Engineer: The surface to be covered is a mostly helical face of a DUF3509 domain-containing protein from Pseudomonas, where leucines and methionines lie among charged and polar side chains.

The target sequence is: MNLLLKSLTRTFQGIYNVNTERQPDRLTIVCEDLDGNVIAVRVFSDGQLRNRLLVMQVMLDLERSLLRARESLCSQSKPAPDNPCA

The starting design, a minibinder of 87 residues, is: QPPISFFEVFKYLGKENPDLQPEVKEFLKGIQEIIESFGPGEDEEELDRKLEAYMSEHGQEFFDKLDEFPDEELDAILDQVEQQLQQ

Predicted starting complex, target first:
């Protein structure tokens, strides 16, 4: 789990904040834009966290969702020669 | 600045850990072969489908192995992946 969270945080640094909230019975992952708007939420119970394949599938889906959201931002940028995704 | 995908991290782990069990090595090699079978931006939905199927079939031992790494080693791995992607 920690590697996946660190990878997401680094991939979207400067674009989205990836935060975790650990509670006694669950782990919540909240992804926000820089303005504080929540763009994705994922919640794992302790039972779900023991299922490595489920965790990986959910984290892959979250990564893809964030990548698509970033591409949408790039598509809305003006067509300058700059690299707006950075 | 290409993004760090989970699969780039998996490739790095395979290169830097020659003592991995044969099943883990085959898993990482399979991931690399699936990625390399598609060109950049080519048929991304089919690529995702193949990677998910492959992960579901073969990934359990590899994911168990990932949980053995302490946070400091995970940070070092990600630092190396970022350096390789940027160079």
């Amino acid at each position: 789990m920690n590697l996946l969270l660190k990878s997401l945080t680094r991939t979207f640094q400067g674009i989205y904040n990836v935060n975790t909230e650990r509670q006694p019975d669950r782990l919540t992952i909240v992804c926000e834009d820089l303005d504080g708007n929540v763009i994705a939420v994922r919640v794992f119970s302790d039972g779900q966290l023991r299922n490595r394949l489920l965790v990986m599938q959910v984290m892959l889906d979250l990564e893809r969702s964030l990548l698509r959201a970033r591409e949408s931002l790039c598509s809305q940028s003006k067509p300058a020669p700059d690299n707006p995704c950075a | 600045q290409p993004p760090i995908s989970f699969f780039e991290v998996f490739k790095y782990l395979g290169k830097e850990n020659p003592d991995l069990q044969p099943e883990v090595k085959e898993f990482l090699k399979g991931i690399q072969e699936i990625i390399e079978s598609f060109g950049p931006g080519e048929d991304e939905e089919e690529l995702d489908r193949k990677l998910e199927a492959y992960m579901s079939e073969h990934g359990q031992e590899f994911f168990d192995k990932l949980d053995e790494f302490p946070d400091e080693e995970l940070d070092a791995i990600l630092d190396q992946v970022e350096q390789q992607l940027q160079q």

Analyst: All structures and binding outcomes here are predictions from a modelled interface, not measurements. Each mutant is compared with the parent, the best design up to that point.

Engineer: How is binding affected by L74->V, in the binder's fifth helix?

Analyst: Very positively, in the prediction. The starting design has no reliable placement on the target, whereas the mutant docks with V74 against target L3 and K6. The smaller side chain may let the helix settle, though there are no earlier contacts to compare. This mutant becomes the parent.

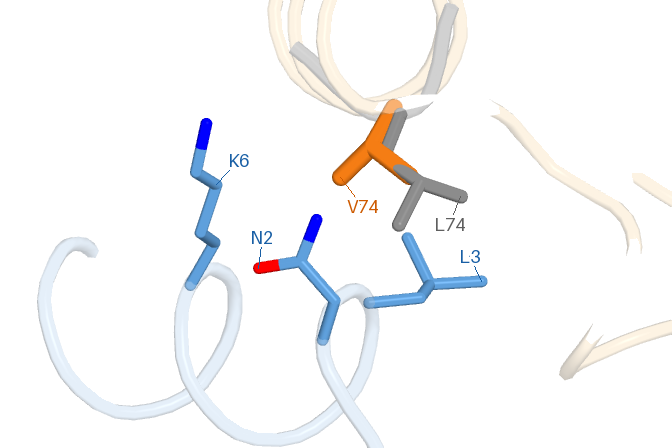
L74->V beside target N2, L3 and K6, with the old side chain gray, the new one orange and target residues blue. Only one of the repeated predictions is pictured each time, with dashes for its possible hydrogen bonds; only those that persist from model to model count as bonds in the text.

Engineer: What happens to binding with I4->P, in the binder's opening loop?

Analyst: It is predicted to go down. I4 rests against target R10 and makes a backbone hydrogen bond to target T11. Proline loses both and only grazes target E63. Its constrained ring and missing amide hydrogen probably suit this loop poorly, so I4 stays.

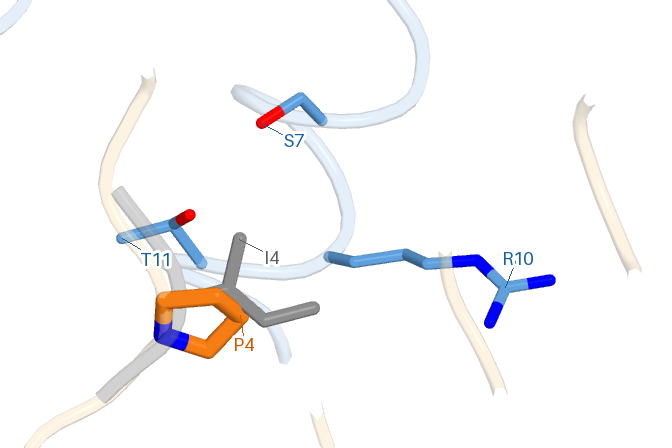
I4->P with target S7, R10 and T11.

Engineer: Does L51->Y, in the binder's third helix, compromise recognition of the target?

Analyst: No, predicted recognition is essentially unaffected. L51 has no lasting contact with the target, and tyrosine merely brushes target R64, apparently too lightly to matter. The parent keeps leucine.

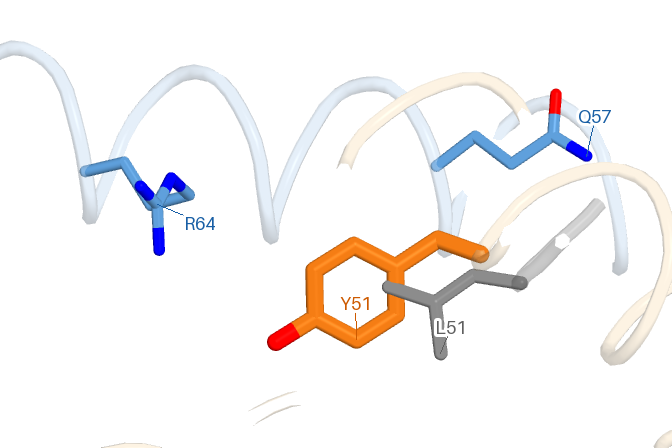
L51->Y with target Q57 and R64.

Engineer: Does L47->E, in the same helix, help or hurt?

Analyst: Neither, as modelled. L47 makes no consistent contact, while glutamate forms a salt bridge with target R64. Meanwhile, binder D67 loses its hydrogen bond to the backbone of target M1. The changes may cancel, and the mutation is not kept.

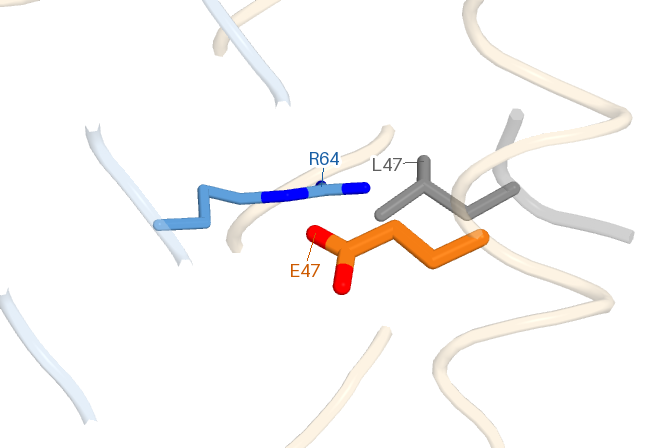
L47->E with target R64.

Engineer: Is binding preserved with V74->I + L78->I, both in the fifth helix?

Analyst: No, predicted binding is reduced. I74 adds target N2 to valine's partners, and I78 retains leucine's: target L3, K6, S7 and R10. Some packing appears elsewhere, but binder M55 leaves target L60, binder F63 leaves target L53, and binder D75 loses its salt bridge to target R10. The new shapes may shift the binder, though neither mutation can be blamed alone. Both are dropped.

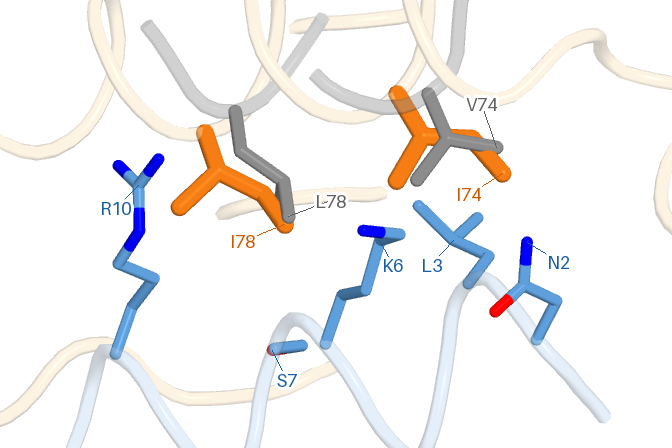
V74->I + L78->I with target N2, L3, K6, S7 and R10.

Engineer: Is the V74->K mutant going to bind the target worse?

Analyst: Yes, far worse by prediction. Valine's packing against target L3 and K6 gives way to a complex too uncertain to interpret. A long, positive side chain plausibly fits badly beside a leucine and another lysine. V74 stays.

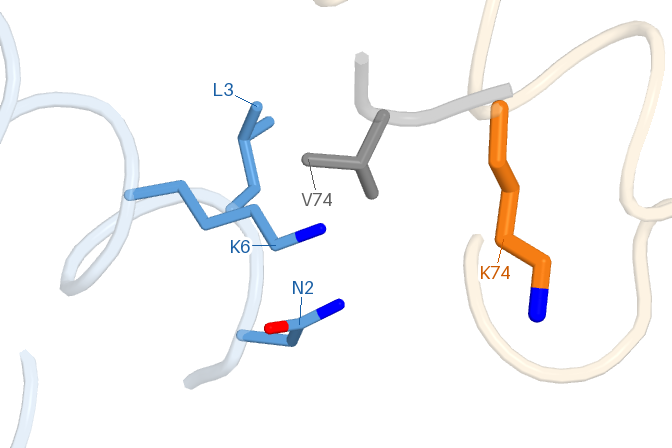
V74->K laid onto the parent's pose, with target N2, L3 and K6.

Engineer: How is binding affected by L78->F?

Analyst: Very negatively, as computed. L78 nestles among target L3, K6, S7 and R10, and with phenylalanine the binder finds no dependable position. The rigid ring may be too bulky there, despite being hydrophobic. The parent stands.

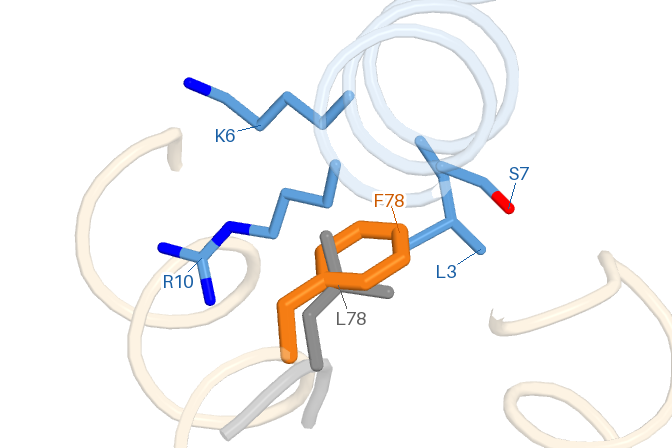
L78->F with target L3, K6, S7 and R10.

Engineer: What happens to binding with F10->R, in the binder's first helix?

Analyst: It is expected to fall sharply. F10 covers target L4 and M56, while the arginine mutant has no convincing docked arrangement. Burying a charge against those nonpolar side chains is probably costly, so F10 remains.

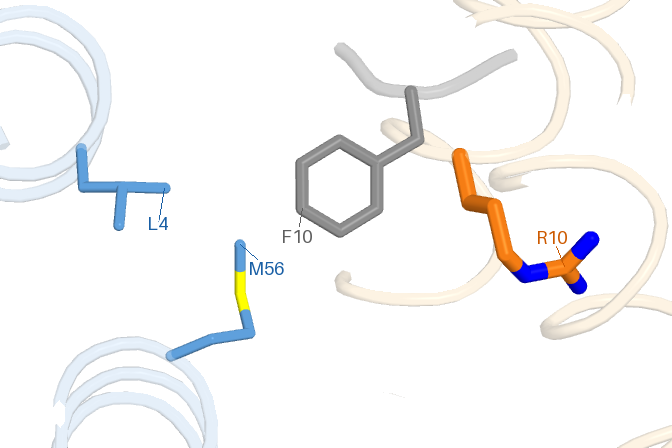
F10->R laid onto the parent's pose, with target L4 and M56.

Engineer: Does E44->Q, in the third helix, compromise recognition?

Analyst: No, modelled recognition is about the same. E44 lies against target R68 and forms a salt bridge with it, whereas glutamine only skims target R64 and R68. That bridge seems to add little, perhaps because water competes for the charges. The parent retains E44.

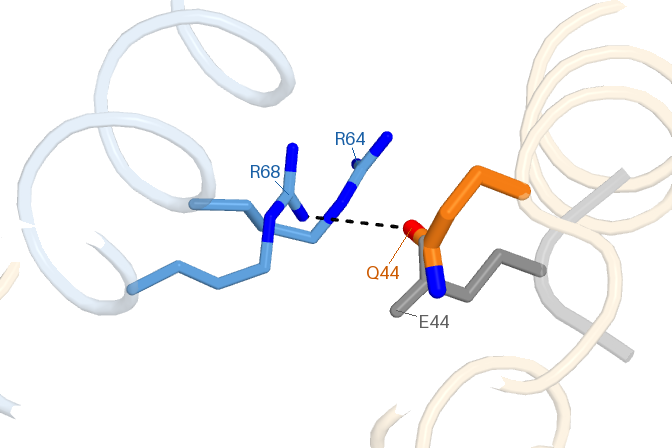
E44->Q with target R64 and R68.

Engineer: Does F63->L, in the binder's fourth helix, help or hurt?

Analyst: It helps predicted binding. F63 contacts target R52, L53 and M56, and leucine keeps only M56. Binder D48 trades a salt bridge with target R64 for a backbone hydrogen bond to target Q57, and binder E82 reaches target R10. However, binder M55 leaves target L60, and binder E44 nears the like-charged target D61. The smaller residue may let the binder seat better, but these mixed changes don't clearly explain the gain. This is the new parent.

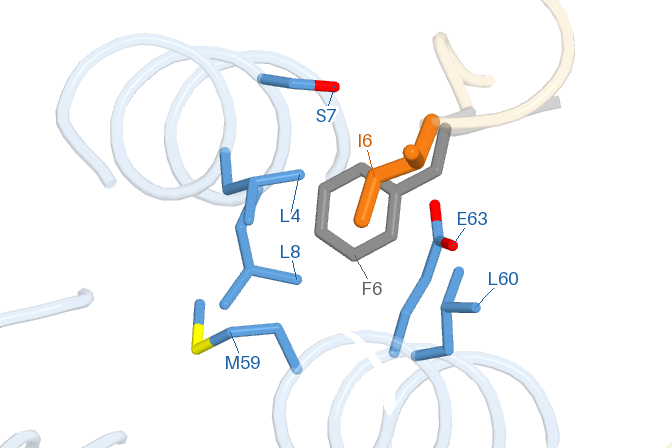
F6->I with target L4, S7, L8, M59, L60 and E63.

Engineer: Before that mutation comes F6->I, in the first helix, made on the parent that still has F63. Is binding preserved there?

Analyst: No, predicted binding is greatly reduced. F6 spans target L4, S7, L8, M59, L60 and E63, with a backbone hydrogen bond to the last. With isoleucine, no trustworthy complex emerges. A short, branched side chain probably cannot fill the space the ring occupies. F6 stays, so the parent going forward carries L74->V + F63->L.

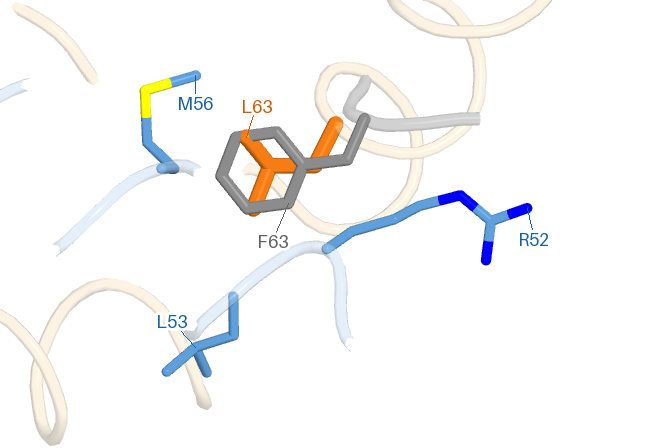
F63->L with target R52, L53 and M56.

Engineer: Is the L63->E mutant going to bind worse?

Analyst: Yes, far worse in the model. Leucine sits on target M56, while glutamate lies against target R52 instead. Binder I4 also loses its packing on target T11, and binder M55 on target Q57. Binder D48 escapes the like charge of target D61, but that apparently cannot offset losing hydrophobic cover for the methionine. L63 stays.

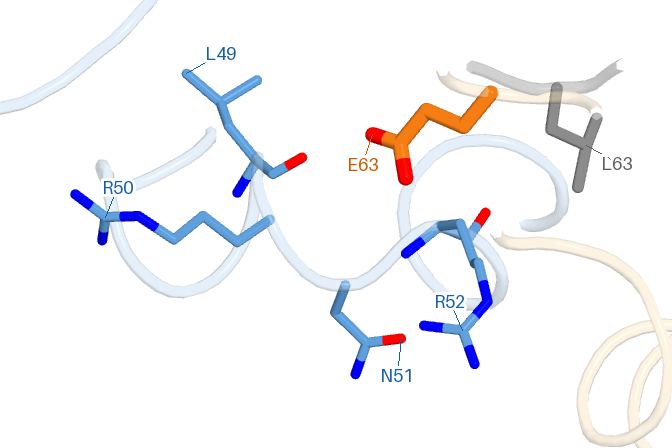
L63->E with the parent laid onto the new pose, beside target L49, R50, N51 and R52.

Engineer: How is binding affected by F6->Y?

Analyst: Negatively, by prediction. Tyrosine keeps most of phenylalanine's partners, adds target M56 and hydrogen-bonds to the backbone of target L4, but loses target L8. Despite gains elsewhere, including a salt bridge from binder E52 to target R64, binder I4, V9 and F10 lose their packing on target R10, L3 and L4, respectively. Accommodating the hydroxyl may displace this whole stretch. F6 is retained.

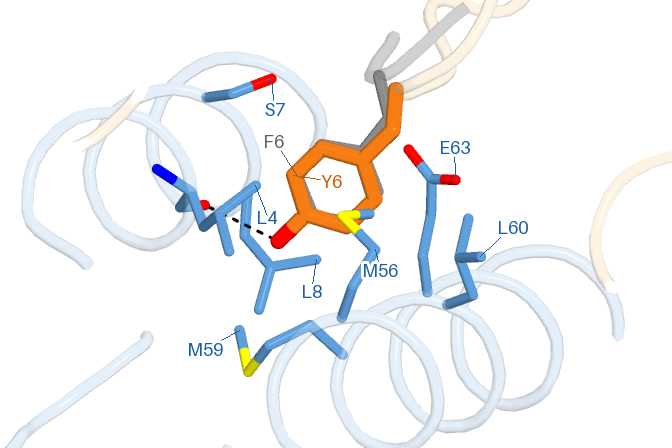
F6->Y with target L4, S7, L8, M56, M59, L60 and E63.

Engineer: What happens to binding with E44->D + F69->H, in the third helix and the loop before the fifth?

Analyst: It is predicted to drop steeply. In the parent, E44 pairs with target R68 near target D61, and F69 covers target L3. The mutant cannot be placed reliably. Since glutamine is tolerated at binder position 44, the more polar histidine is a reasonable suspect, but neither mutation is tested alone. Neither is kept.

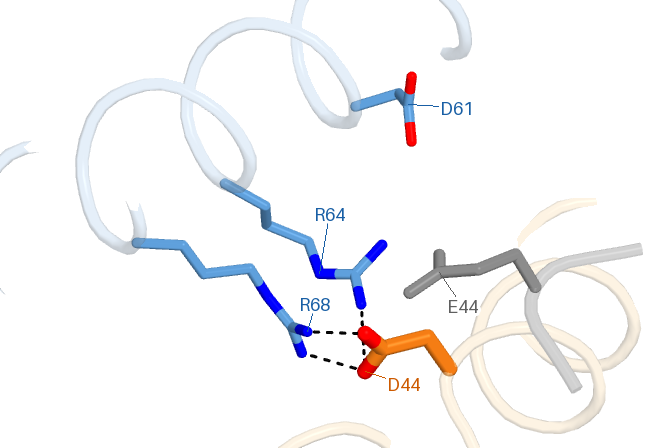
E44->D with target D61, R64 and R68.

Engineer: Does L13->V + D64->A, in the first and fourth helices, compromise recognition?

Analyst: No, predicted recognition improves. L13 only grazes target L3, and valine has no stable contact. D64 packs against target R52 and forms a salt bridge with it, whereas alanine hardly reaches it. Binder L63 now leans on that arginine, which may compensate, but the contacts don't settle the cause or which mutation is responsible. Both enter the parent.

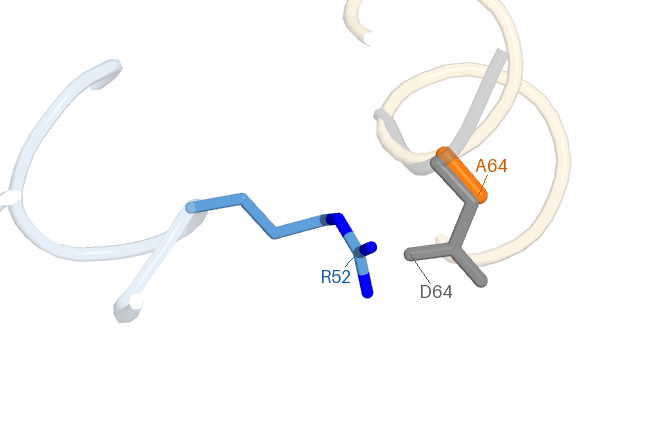
D64->A with target R52.

Engineer: Does V9->H + Q60->V, also in the first and fourth helices, help or hurt?

Analyst: It hurts badly, as modelled. V9 rests on target L3 and Q60 lightly touches target L53, while the mutant has no credible bound position. A larger, polar histidine may disturb the packing around target L3, though the new valine could also contribute. The parent is unchanged.

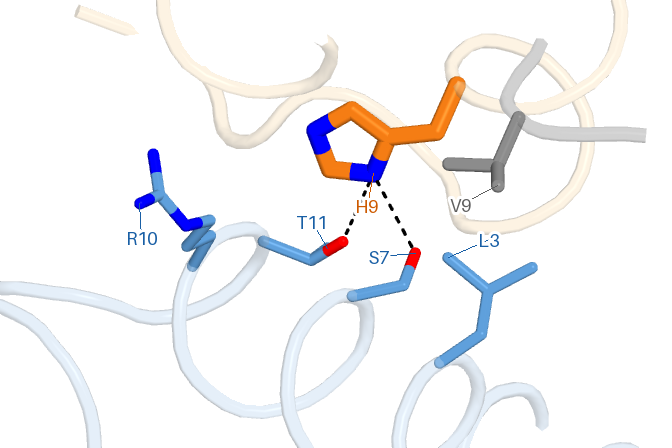
V9->H with target L3, S7, R10 and T11.

Engineer: Is binding preserved with L78->Q?

Analyst: No, it is expected to be much weaker. Leucine fits against target L3, K6, S7 and R10, and glutamine leaves the docking unresolved. Although some of those neighbours are charged, lysine and arginine have long hydrocarbon stems that probably favor a nonpolar partner. L78 stays.

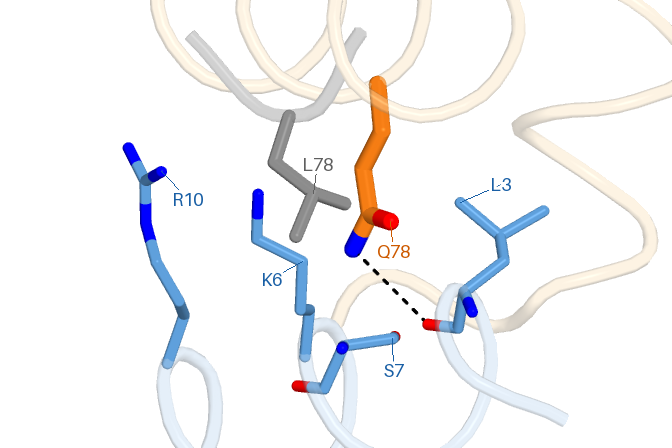
L78->Q with target L3, K6, S7 and R10.

Engineer: Which design comes out best overall?

Analyst: The one carrying L13->V + F63->L + D64->A + L74->V. It has a confidently modelled interface and is predicted to bind far better than the start.

Its sequence is: QPPISFFEVFKYVGKENPDLQPEVKEFLKGIQEIIESFGPGEDEEELDRKLEAYMSEHGQEFLAKLDEFPDEEVDAILDQVEQQLQQ

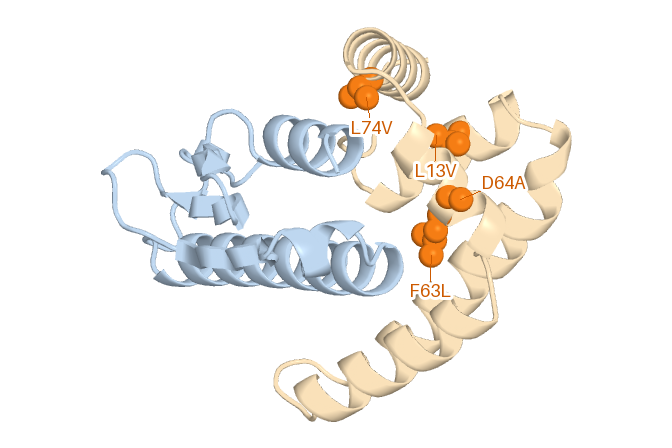
The whole final complex, with the target pale blue, the binder pale orange and side chains that differ from the start as orange spheres.

Engineer: What does this target want from a binder?

Analyst: The predictions favor a closely fitted hydrophobic centre. On the binder's first helix, that means phenylalanine at position 6, reaching target L4, L8, M59 and L60, and a nonpolar residue such as F10 over target L4 and M56. On the fifth helix, they favor a small valine at 74 and leucine at 78, both against target L3 and K6. At binder position 63, leucine on target M56 does better than phenylalanine and far better than glutamate. Binder I4 holds target R10 and T11, while binder V9 and F69 cover target L3, though the evidence for those last two comes only from paired mutations.

Around that centre, acidic binder residues meet basic ones: E44 pairs with target R64 and R68, D67 with target R52, D75 with target K6, and D79 and E82 with target R10. Individual salt bridges seem less decisive where they are probed. Adding one at binder position 47 or removing one at 44 changes little, and the one at 64 disappears in an improved mutant.

The predictions argue against charged or polar side chains in the hydrophobic centre, and against proline at binder position 4. They also caution against treating hydrophobic residues as interchangeable: isoleucine at binder position 6, leucine at 74 and phenylalanine at 78 all fare far worse, which suggests that size and shape matter as much as polarity.